A binder for this site on an exosome protein from the TACK group of archaea has to settle against a β-sheet on which charged, aromatic and aliphatic side chains lie close together. Covering the nonpolar ones can be favorable, but covering a charge strips away water that a polar partner must replace.

The target sequence is: MKKMTYFTAEISTMIYPTEVESRVKELILSLCGEGCEIREERFSSHYGYSFRVLTCTLSGEPAESLLRRIICSLDRFDLISLLENLDSHVEGRNLYIRLSKQDLALGRFKLYRGDPGGYLRLRFLLRISGSDRIREEMMRVGEGCTQT

The starting nanobody is: QVQLVESGGGSVQAGGSLRLSCAASGSTLSNYNLGWFRQAPGKEREGVAALNARTGNTYYANSVKGRFTVSLDNAKNTVYLQMNSLKPEDTALYYCAAGKLMDEYDVVAAGYAYWGQGTQVTVSA

In silico complex, binder last:
């Protein structure tokens, strides 16, 4: 049986009824690049409430590049908080990061903390597992960030 | 670590019903978000139904709304997908998925940490 160990990134977000679809797509494209294909799925809650989810998936170098960009661009206090509390963002080989949609729309990379604008969810499937190993790798990446 | 094993797949004529089961081991599902996904040949994997085990809230793709029901039996640590009024376009490999690090609104996204091997559902005209 072939078990592929890919570095992948999944970007997903919900479109709220008050949001313009093209603007939400621009947020996703700002992270994954203009060439990424965005998939839409439509869902209903048991109670009849409907919503739409947009998803884009990256693999290999594009996915690794996105993680580096997040680490290098994330608000410094948020990065420190993420690293200190990494256990709550890691499940197996998966690293989950939720970015504030409102801040992202303003060009800021900040962690989502419950604001009404919602979040854009990042899931990175890593080649390593466990919070300690992942923290070490993220810190190593952070040391290599370009200071401009 | 959670291990998930799907069962209950098979062949059925259009209009028929099947019940898929996903038995979990290694951890109880009571605090997990649970999802059913499917993938037909040549197509991308798509979300079918989801359940937040903590709140009991459920979510369905519009293509299956009213026909499929997801449920959790905590005592058996098993999630079910009841599929009624099956159509040929429901033919796919069905996957069960679970994860703790998702909000209620994430349960429909294909980013779960744990996945089963899948069970085949084939619906003939």
């Amino acid at each position: 049986m072939k078990k592929m160990t890919y570095f992948t990134a999944e970007i997903s977000t919900m479109i709220y009824p008050t949001e313009v679809e093209s603007r939400v797509k621009e947020l996703i494209l700002s992270l994954c690049g203009e060439g990424c294909e965005i998939r839409e799925e439509r869902f209903s809650s048991h109670y009849g409430y409907s919503f739409r989810v947009l998803t884009c998936t990256l693999s290999g170098e594009p996915a690794e590049s996105l993680l580096r960009r997040i680490i290098c661009s994330l608000d410094r206090f948020d990065l420190i908080s993420l690293l200190e509390n990494l256990d709550s963002h890691v499940e197996g080989r998966n690293l989950y990061i939720r970015l504030s949609k409102q801040d992202l729309a303003l060009g800021r990379f900040k962690l989502y903390r419950g604001d009404p604008g919602g979040y854009l969810r990042l899931r990175f499937l890593l080649r390593i597992s466990g919070s300690d190993r992942i923290r070490e790798e993220m810190m190593r990446v952070g040391e290599g960030c370009t200071q401009t | 670590q959670v291990q998930l094993v799907e069962s209950g797949g098979g062949s059925v004529q259009a209009g028929g019903s099947l019940r898929l089961s996903c038995a979990a081991s290694g951890s109880t599902l009571s605090n997990y978000n649970l999802g059913w996904f499917r993938q037909a040949p040549g197509k991308e994997r798509e979300g079918v139904a989801a359940l937040n085990a903590r709140t009991g809230n459920t979510y369905y793709a519009n293509s299956v709304k009213g026909r499929f029901t997801v449920s959790l039996d905590n005592a058996k640590n098993t999630v079910y997908l009841q599929m009624n009024s099956l159509k040929p376009e429901d033919t796919a490999l069905y996957y069960c998925a679970a994860g703790k690090l998702m909000d209620e609104y994430d349960v429909v996204a294909a980013g779960y940490a744990y996945w089963g091997q899948g069970t085949q559902v084939t619906v003939s005209a």

Residues are numbered sequentially along each chain, not by an antibody scheme. All structures and changes in binding described here are computed, and none is measured.

At the start, the binder's framework and CDR2 form backbone hydrogen bonds along target residues E41 to H46, while CDR3 lies across the sheet and reaches target R98 and R121. Edits are made on the current lead, initially this design.

D106→E + A109→P, both in CDR3, is predicted to improve binding and becomes the current lead. D106 formed salt bridges with target R98 and R121, whereas the longer glutamate keeps only the one to R121. A109 grazed target S12 and R121, and the proline has no steady contact. These contacts do not explain the gain, though proline may stiffen the loop.

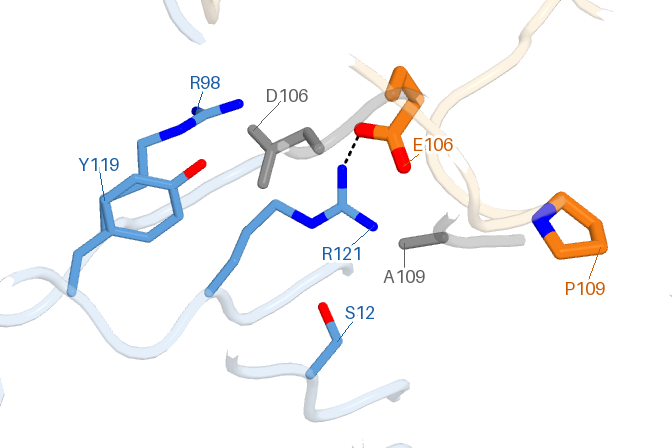
D106→E + A109→P near target S12, R98, Y119 and R121, with old side chains gray, new ones orange and target residues blue. Here and below, any dashes link polar atoms that lie close in one sampled model; the text follows the consensus of the predictions, so the two can differ.

With D103→P + E106→L + V107→W in CDR3, binding is predicted to be greatly impaired. No reliable pose emerges, so the new contacts are unknown. The edits remove the acids that paired with target R98 and R121 and enlarge a valine that rested on target F43; any of these could be costly.

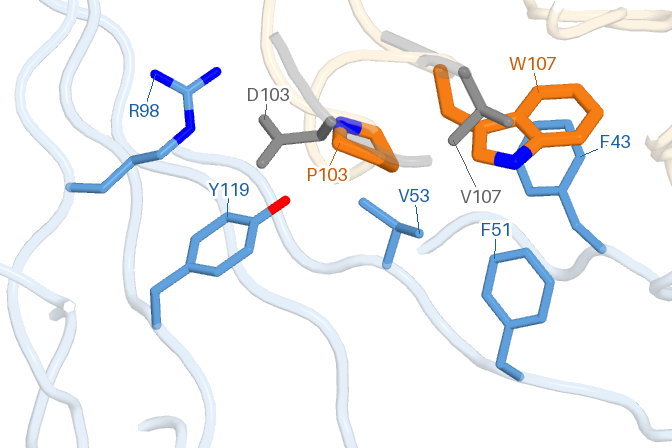
V107→W and D103→P overlaid on the earlier pose, with target F43, F51, V53, R98 and Y119.

Y59→L in CDR2 + Y105→D + A110→F in CDR3 is predicted to improve binding, and all three edits are carried forward. Leucine retains the tyrosine's packing on target S45 and F51, while D105 gives up contact with target M14 and F51. A110 lay against target E10 and R123; the phenylalanine instead covers S12, M14, V53 and R121. Burying its ring on this partly nonpolar patch is a plausible source of the gain, although the edit is not isolated.

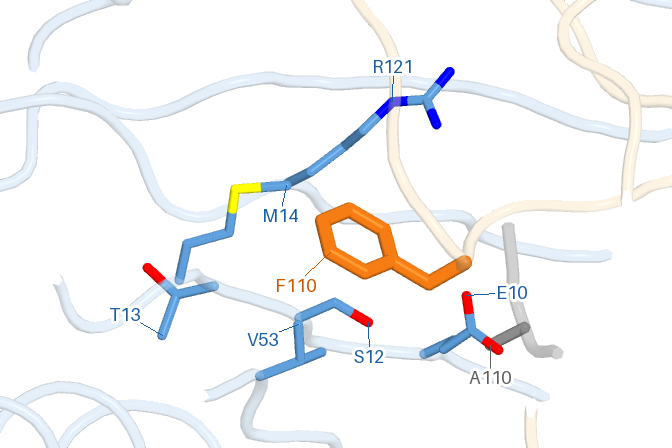
A110→F with the old binder overlaid on the new pose, beside target E10, S12, M14, V53 and R121.

For V107→E + G111→L in CDR3, the prediction is a large impairment. Position 107 goes from brushing target M14 to no stable contact. Leucine packs on target E10, S12, R121 and L122, but the backbone hydrogen bonds from G111 to target E10 and Y96 disappear. A side chain here may hold the loop's backbone off the sheet.

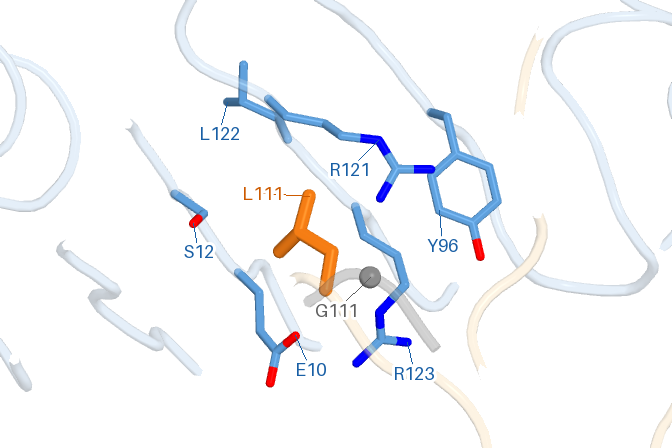
G111→L among target E10, S12, Y96, R121 and L122.

L59→Q + M102→Q + D103→V is predicted to impair binding severely. Q59 keeps target F51 but loses S45. In CDR3, methionine packed on target H89, Y96 and R98, and glutamine adds hydrogen bonds to H89 and the Y96 backbone. Valine still touches R98 but cannot supply the aspartate's salt bridge, a loss the new bonds may not repay.

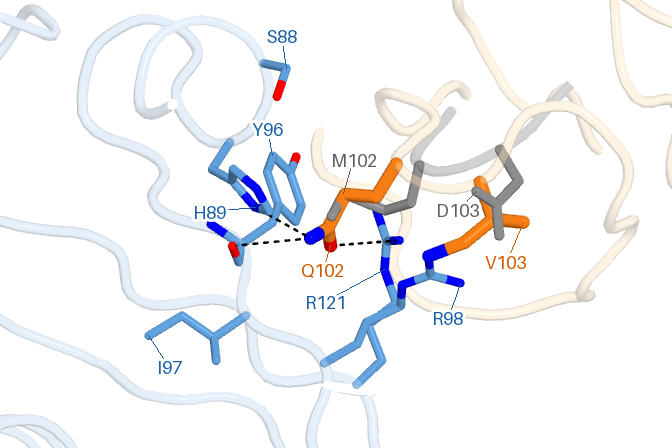
M102→Q and D103→V beside target H89, Y96 and R98.

A large predicted impairment follows F110→T + G111→R, and the complex cannot be modelled with confidence. The variant removes the ring covering target M14 and V53 and replaces the glycine bonded to E10 and Y96. Its arginine might also be repelled by target R121 and R123.

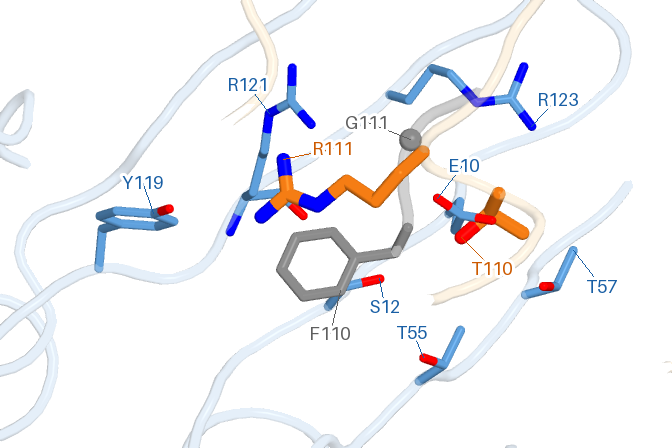
F110→T + G111→R overlaid on the earlier pose, near target E10, S12, R121 and R123.

The CDR3 edits V108→F + Y112→D + A113→Q are predicted to impair binding heavily. Position 108 moves from target M14 to F43, D112 forms a salt bridge with target R121 where tyrosine had only glancing contacts, and position 113 stays marginal. The whole binder shifts, and its framework E44 loses a salt bridge to target R39. The new ion pair may thus come at the expense of the wider fit.

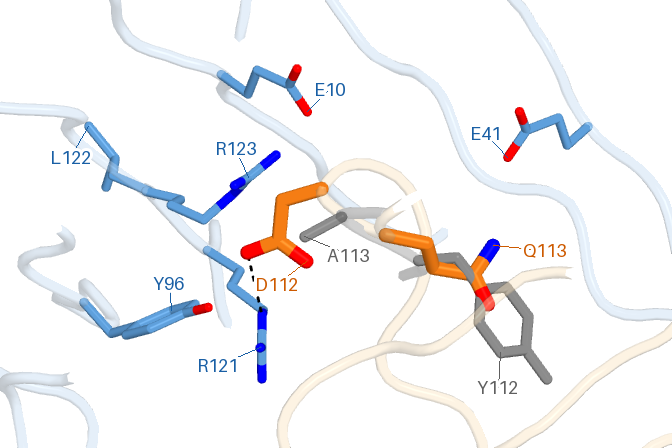
Y112→D and A113→Q with the old binder overlaid on the new pose, near target E41, R121 and R123.

Under L59→M + G111→P, predicted binding is greatly impaired. Methionine keeps target F51 and exchanges S45 for F43. Proline touches target E10 but lacks an amide hydrogen, and the glycine's bonds to E10 and Y96 are gone, which seems the likelier cost.

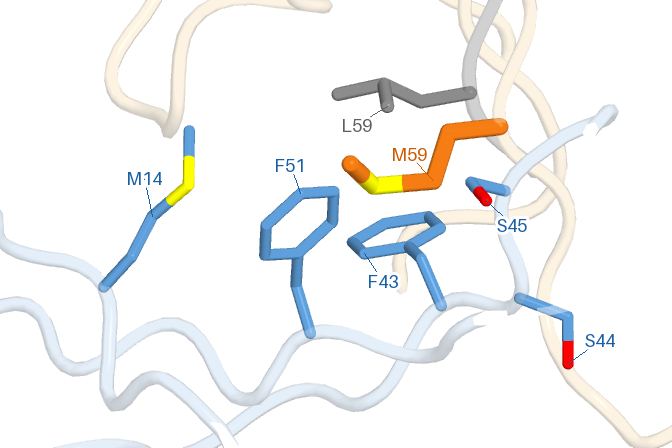
L59→M beside target F43, S45 and F51.

M102→F + Y112→F is predicted to impair binding sharply. F102 meets the same target residues as methionine, H89, Y96 and R98, and position 112 remains peripheral. Farther away, framework N62 loses its backbone bond to target R42. The local contacts offer little explanation, though a rigid ring at 102 could alter how the binder sits.

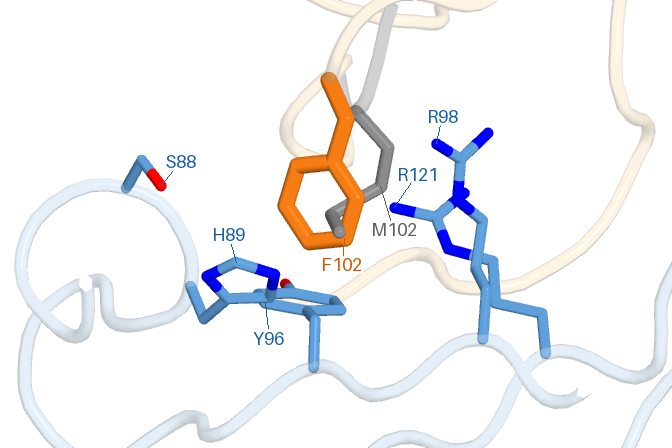
M102→F against target H89, Y96 and R98.

L101→N + M102→L + F110→S brings a large predicted impairment of binding. Position 101 in CDR3 goes from no steady contact to grazing target R98, and L102 loses the methionine's packing. Serine hydrogen-bonds to target E10 but abandons the M14 and V53 patch, suggesting that a polar bond is a poor substitute for the buried ring.

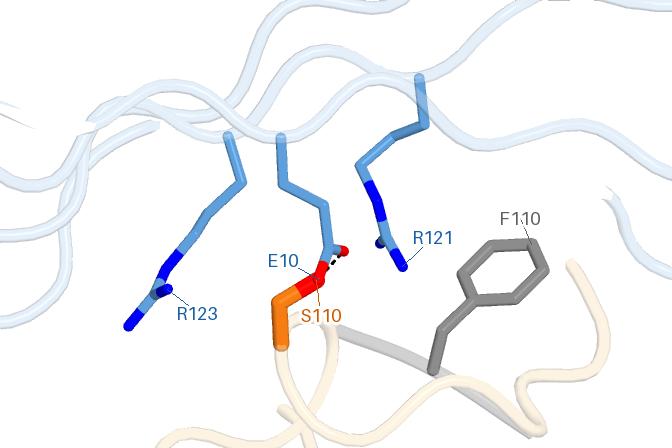
F110→S with the old binder overlaid on the new pose, beside target E10, R121 and R123.

L59→Y + M102→E + D103→G is predicted to impair binding substantially. The restored tyrosine spreads over target F43, S44, S45 and F51. Glycine surrenders the salt bridge to target R98, which binder E102 and D105 take up. Supplying charge from other positions is apparently not enough, perhaps because glycine loosens the loop or glutamate is costly to bury against target Y96.

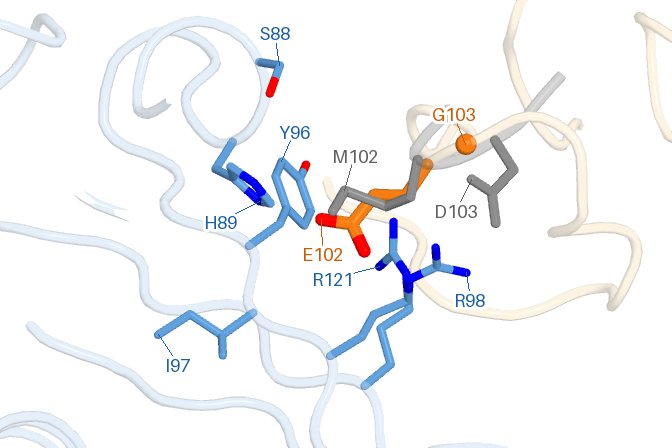
M102→E and D103→G near target H89, Y96 and R98.

L34→F in CDR1 + L101→S + M102→L is predicted to improve binding, making this variant the current lead. Neither residue at 34 steadily contacts the target, so any effect there is presumably indirect, and S101 only skims target R121. L102 packs on target Y96, R98 and R121, where methionine reached H89, Y96 and R98. The same leucine lacked steady contact alongside N101 and S110, so its fit appears to depend on the rest of the loop.

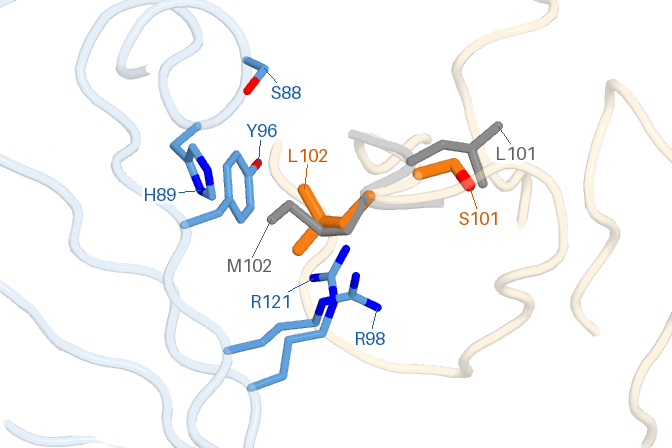
M102→L and L101→S beside target H89, Y96, R98 and R121.

With T58→I in CDR2 + S101→R + G111→D, binding is predicted to be strongly impaired. Position 58 keeps its backbone bond to target H46, and 101 remains marginal. D111 gains a salt bridge to target R121 but loses the glycine's backbone bond to E10 and places a negative charge beside that glutamate, a probable penalty.

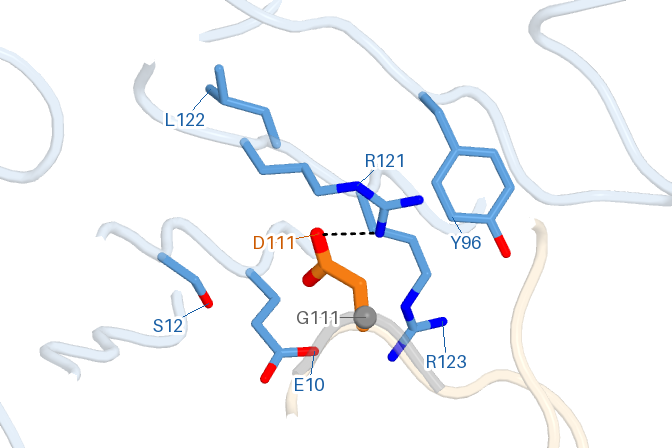
G111→D among target E10, R121 and R123.

Y32→R in CDR1 + L102→Y + P109→V is predicted to impair binding greatly. Arginine replaces the tyrosine's packing and hydrogen bond at target E91 with a salt bridge. Y102 adds bonds to target H89 and the Y96 backbone, and valine keeps the packing on target F43 and V53 that proline makes in the current lead. These contacts do not account for the loss; reduced loop rigidity is one possibility.

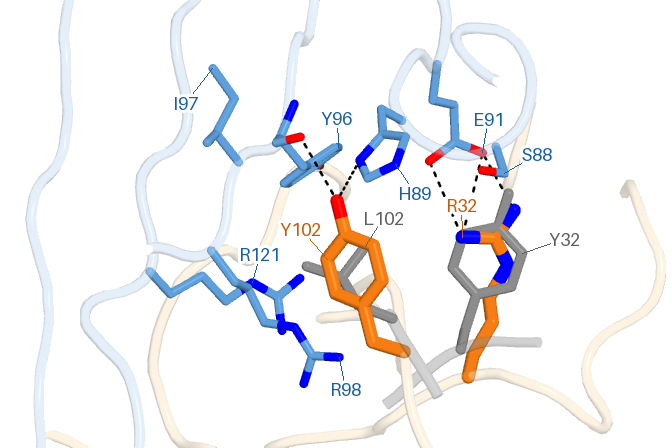
L102→Y and Y32→R near target H89, E91, Y96, R98 and R121.

The prediction for Y32→W + P109→A + Y114→S is a severe impairment, with no dependable pose. Y32 and the CDR3 residue Y114 both packed on and hydrogen-bonded to target E91. Replacing them together, while trimming the proline that lay on target F43 and V53, may remove too much support.

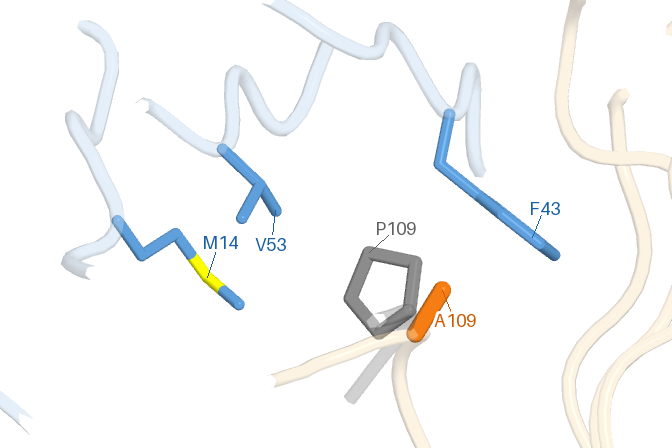
P109→A near target M14, F43 and V53.

Y32→E + L59→T + Y114→T is predicted to impair binding by a wide margin. T59 retains target F51 and adds F43, but T114 no longer reaches target E91, and E32 confronts it with a like charge. Exchanging the tyrosines' hydrogen bonds for repulsion is the most plausible cause.

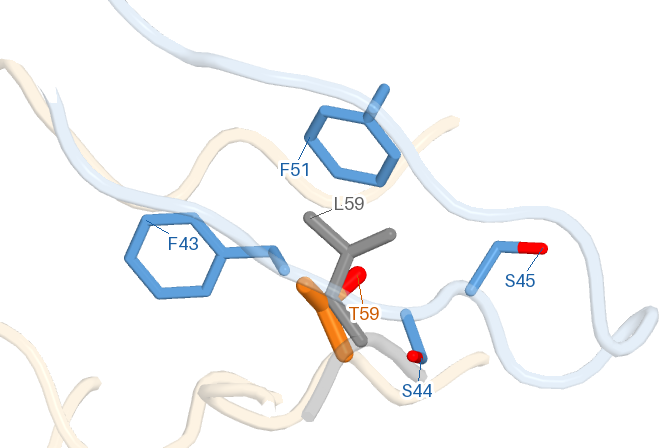
L59→T beside target F43, S45 and F51.

The best design overall carries L34→F + Y59→L + L101→S + M102→L + Y105→D + D106→E + A109→P + A110→F. Its interface is modelled with confidence, and it is predicted to bind far better than the start.

Its sequence is: QVQLVESGGGSVQAGGSLRLSCAASGSTLSNYNFGWFRQAPGKEREGVAALNARTGNTLYANSVKGRFTVSLDNAKNTVYLQMNSLKPEDTALYYCAAGKSLDEDEVVPFGYAYWGQGTQVTVSA

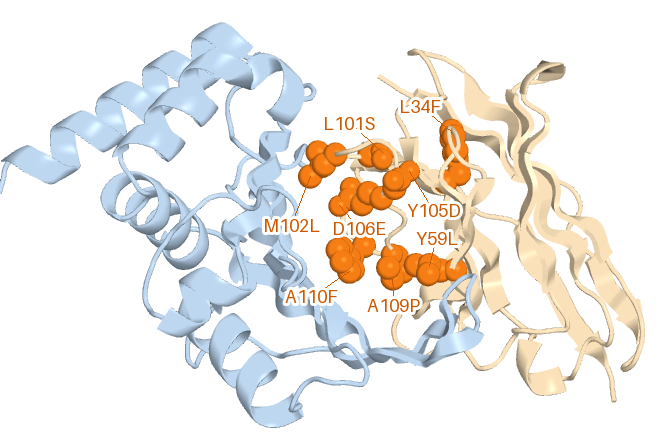
The final complex, with the target pale blue, the binder pale orange and side chains that differ from the start as orange spheres.

Because every variant combines edits, preferences at single positions remain inferences. The predictions favor a binder that preserves the backbone pairing of its G47, T58, Y60 and N62 along target E41 to H46, with leucine at 59 on target F51. In CDR3 they favor leucine at 102 against target Y96 and the acids D103 and E106, which in the final model both pair with target R98, E106 also engaging R121. The nonpolar run V108, P109 and F110 covers target M14, F43 and V53, glycine at 111 lets the backbone bond to target E10, and tyrosines at 32 and 114 hold target E91.

The predictions disfavor variants that add a side chain at 111, remove the acid at 103, put a small polar residue at 110 or an aromatic ring at 102, or bring negative charge up to target E10 or E91. New salt bridges and hydrogen bonds do not by themselves improve predicted binding when the existing packing and backbone contacts are disturbed.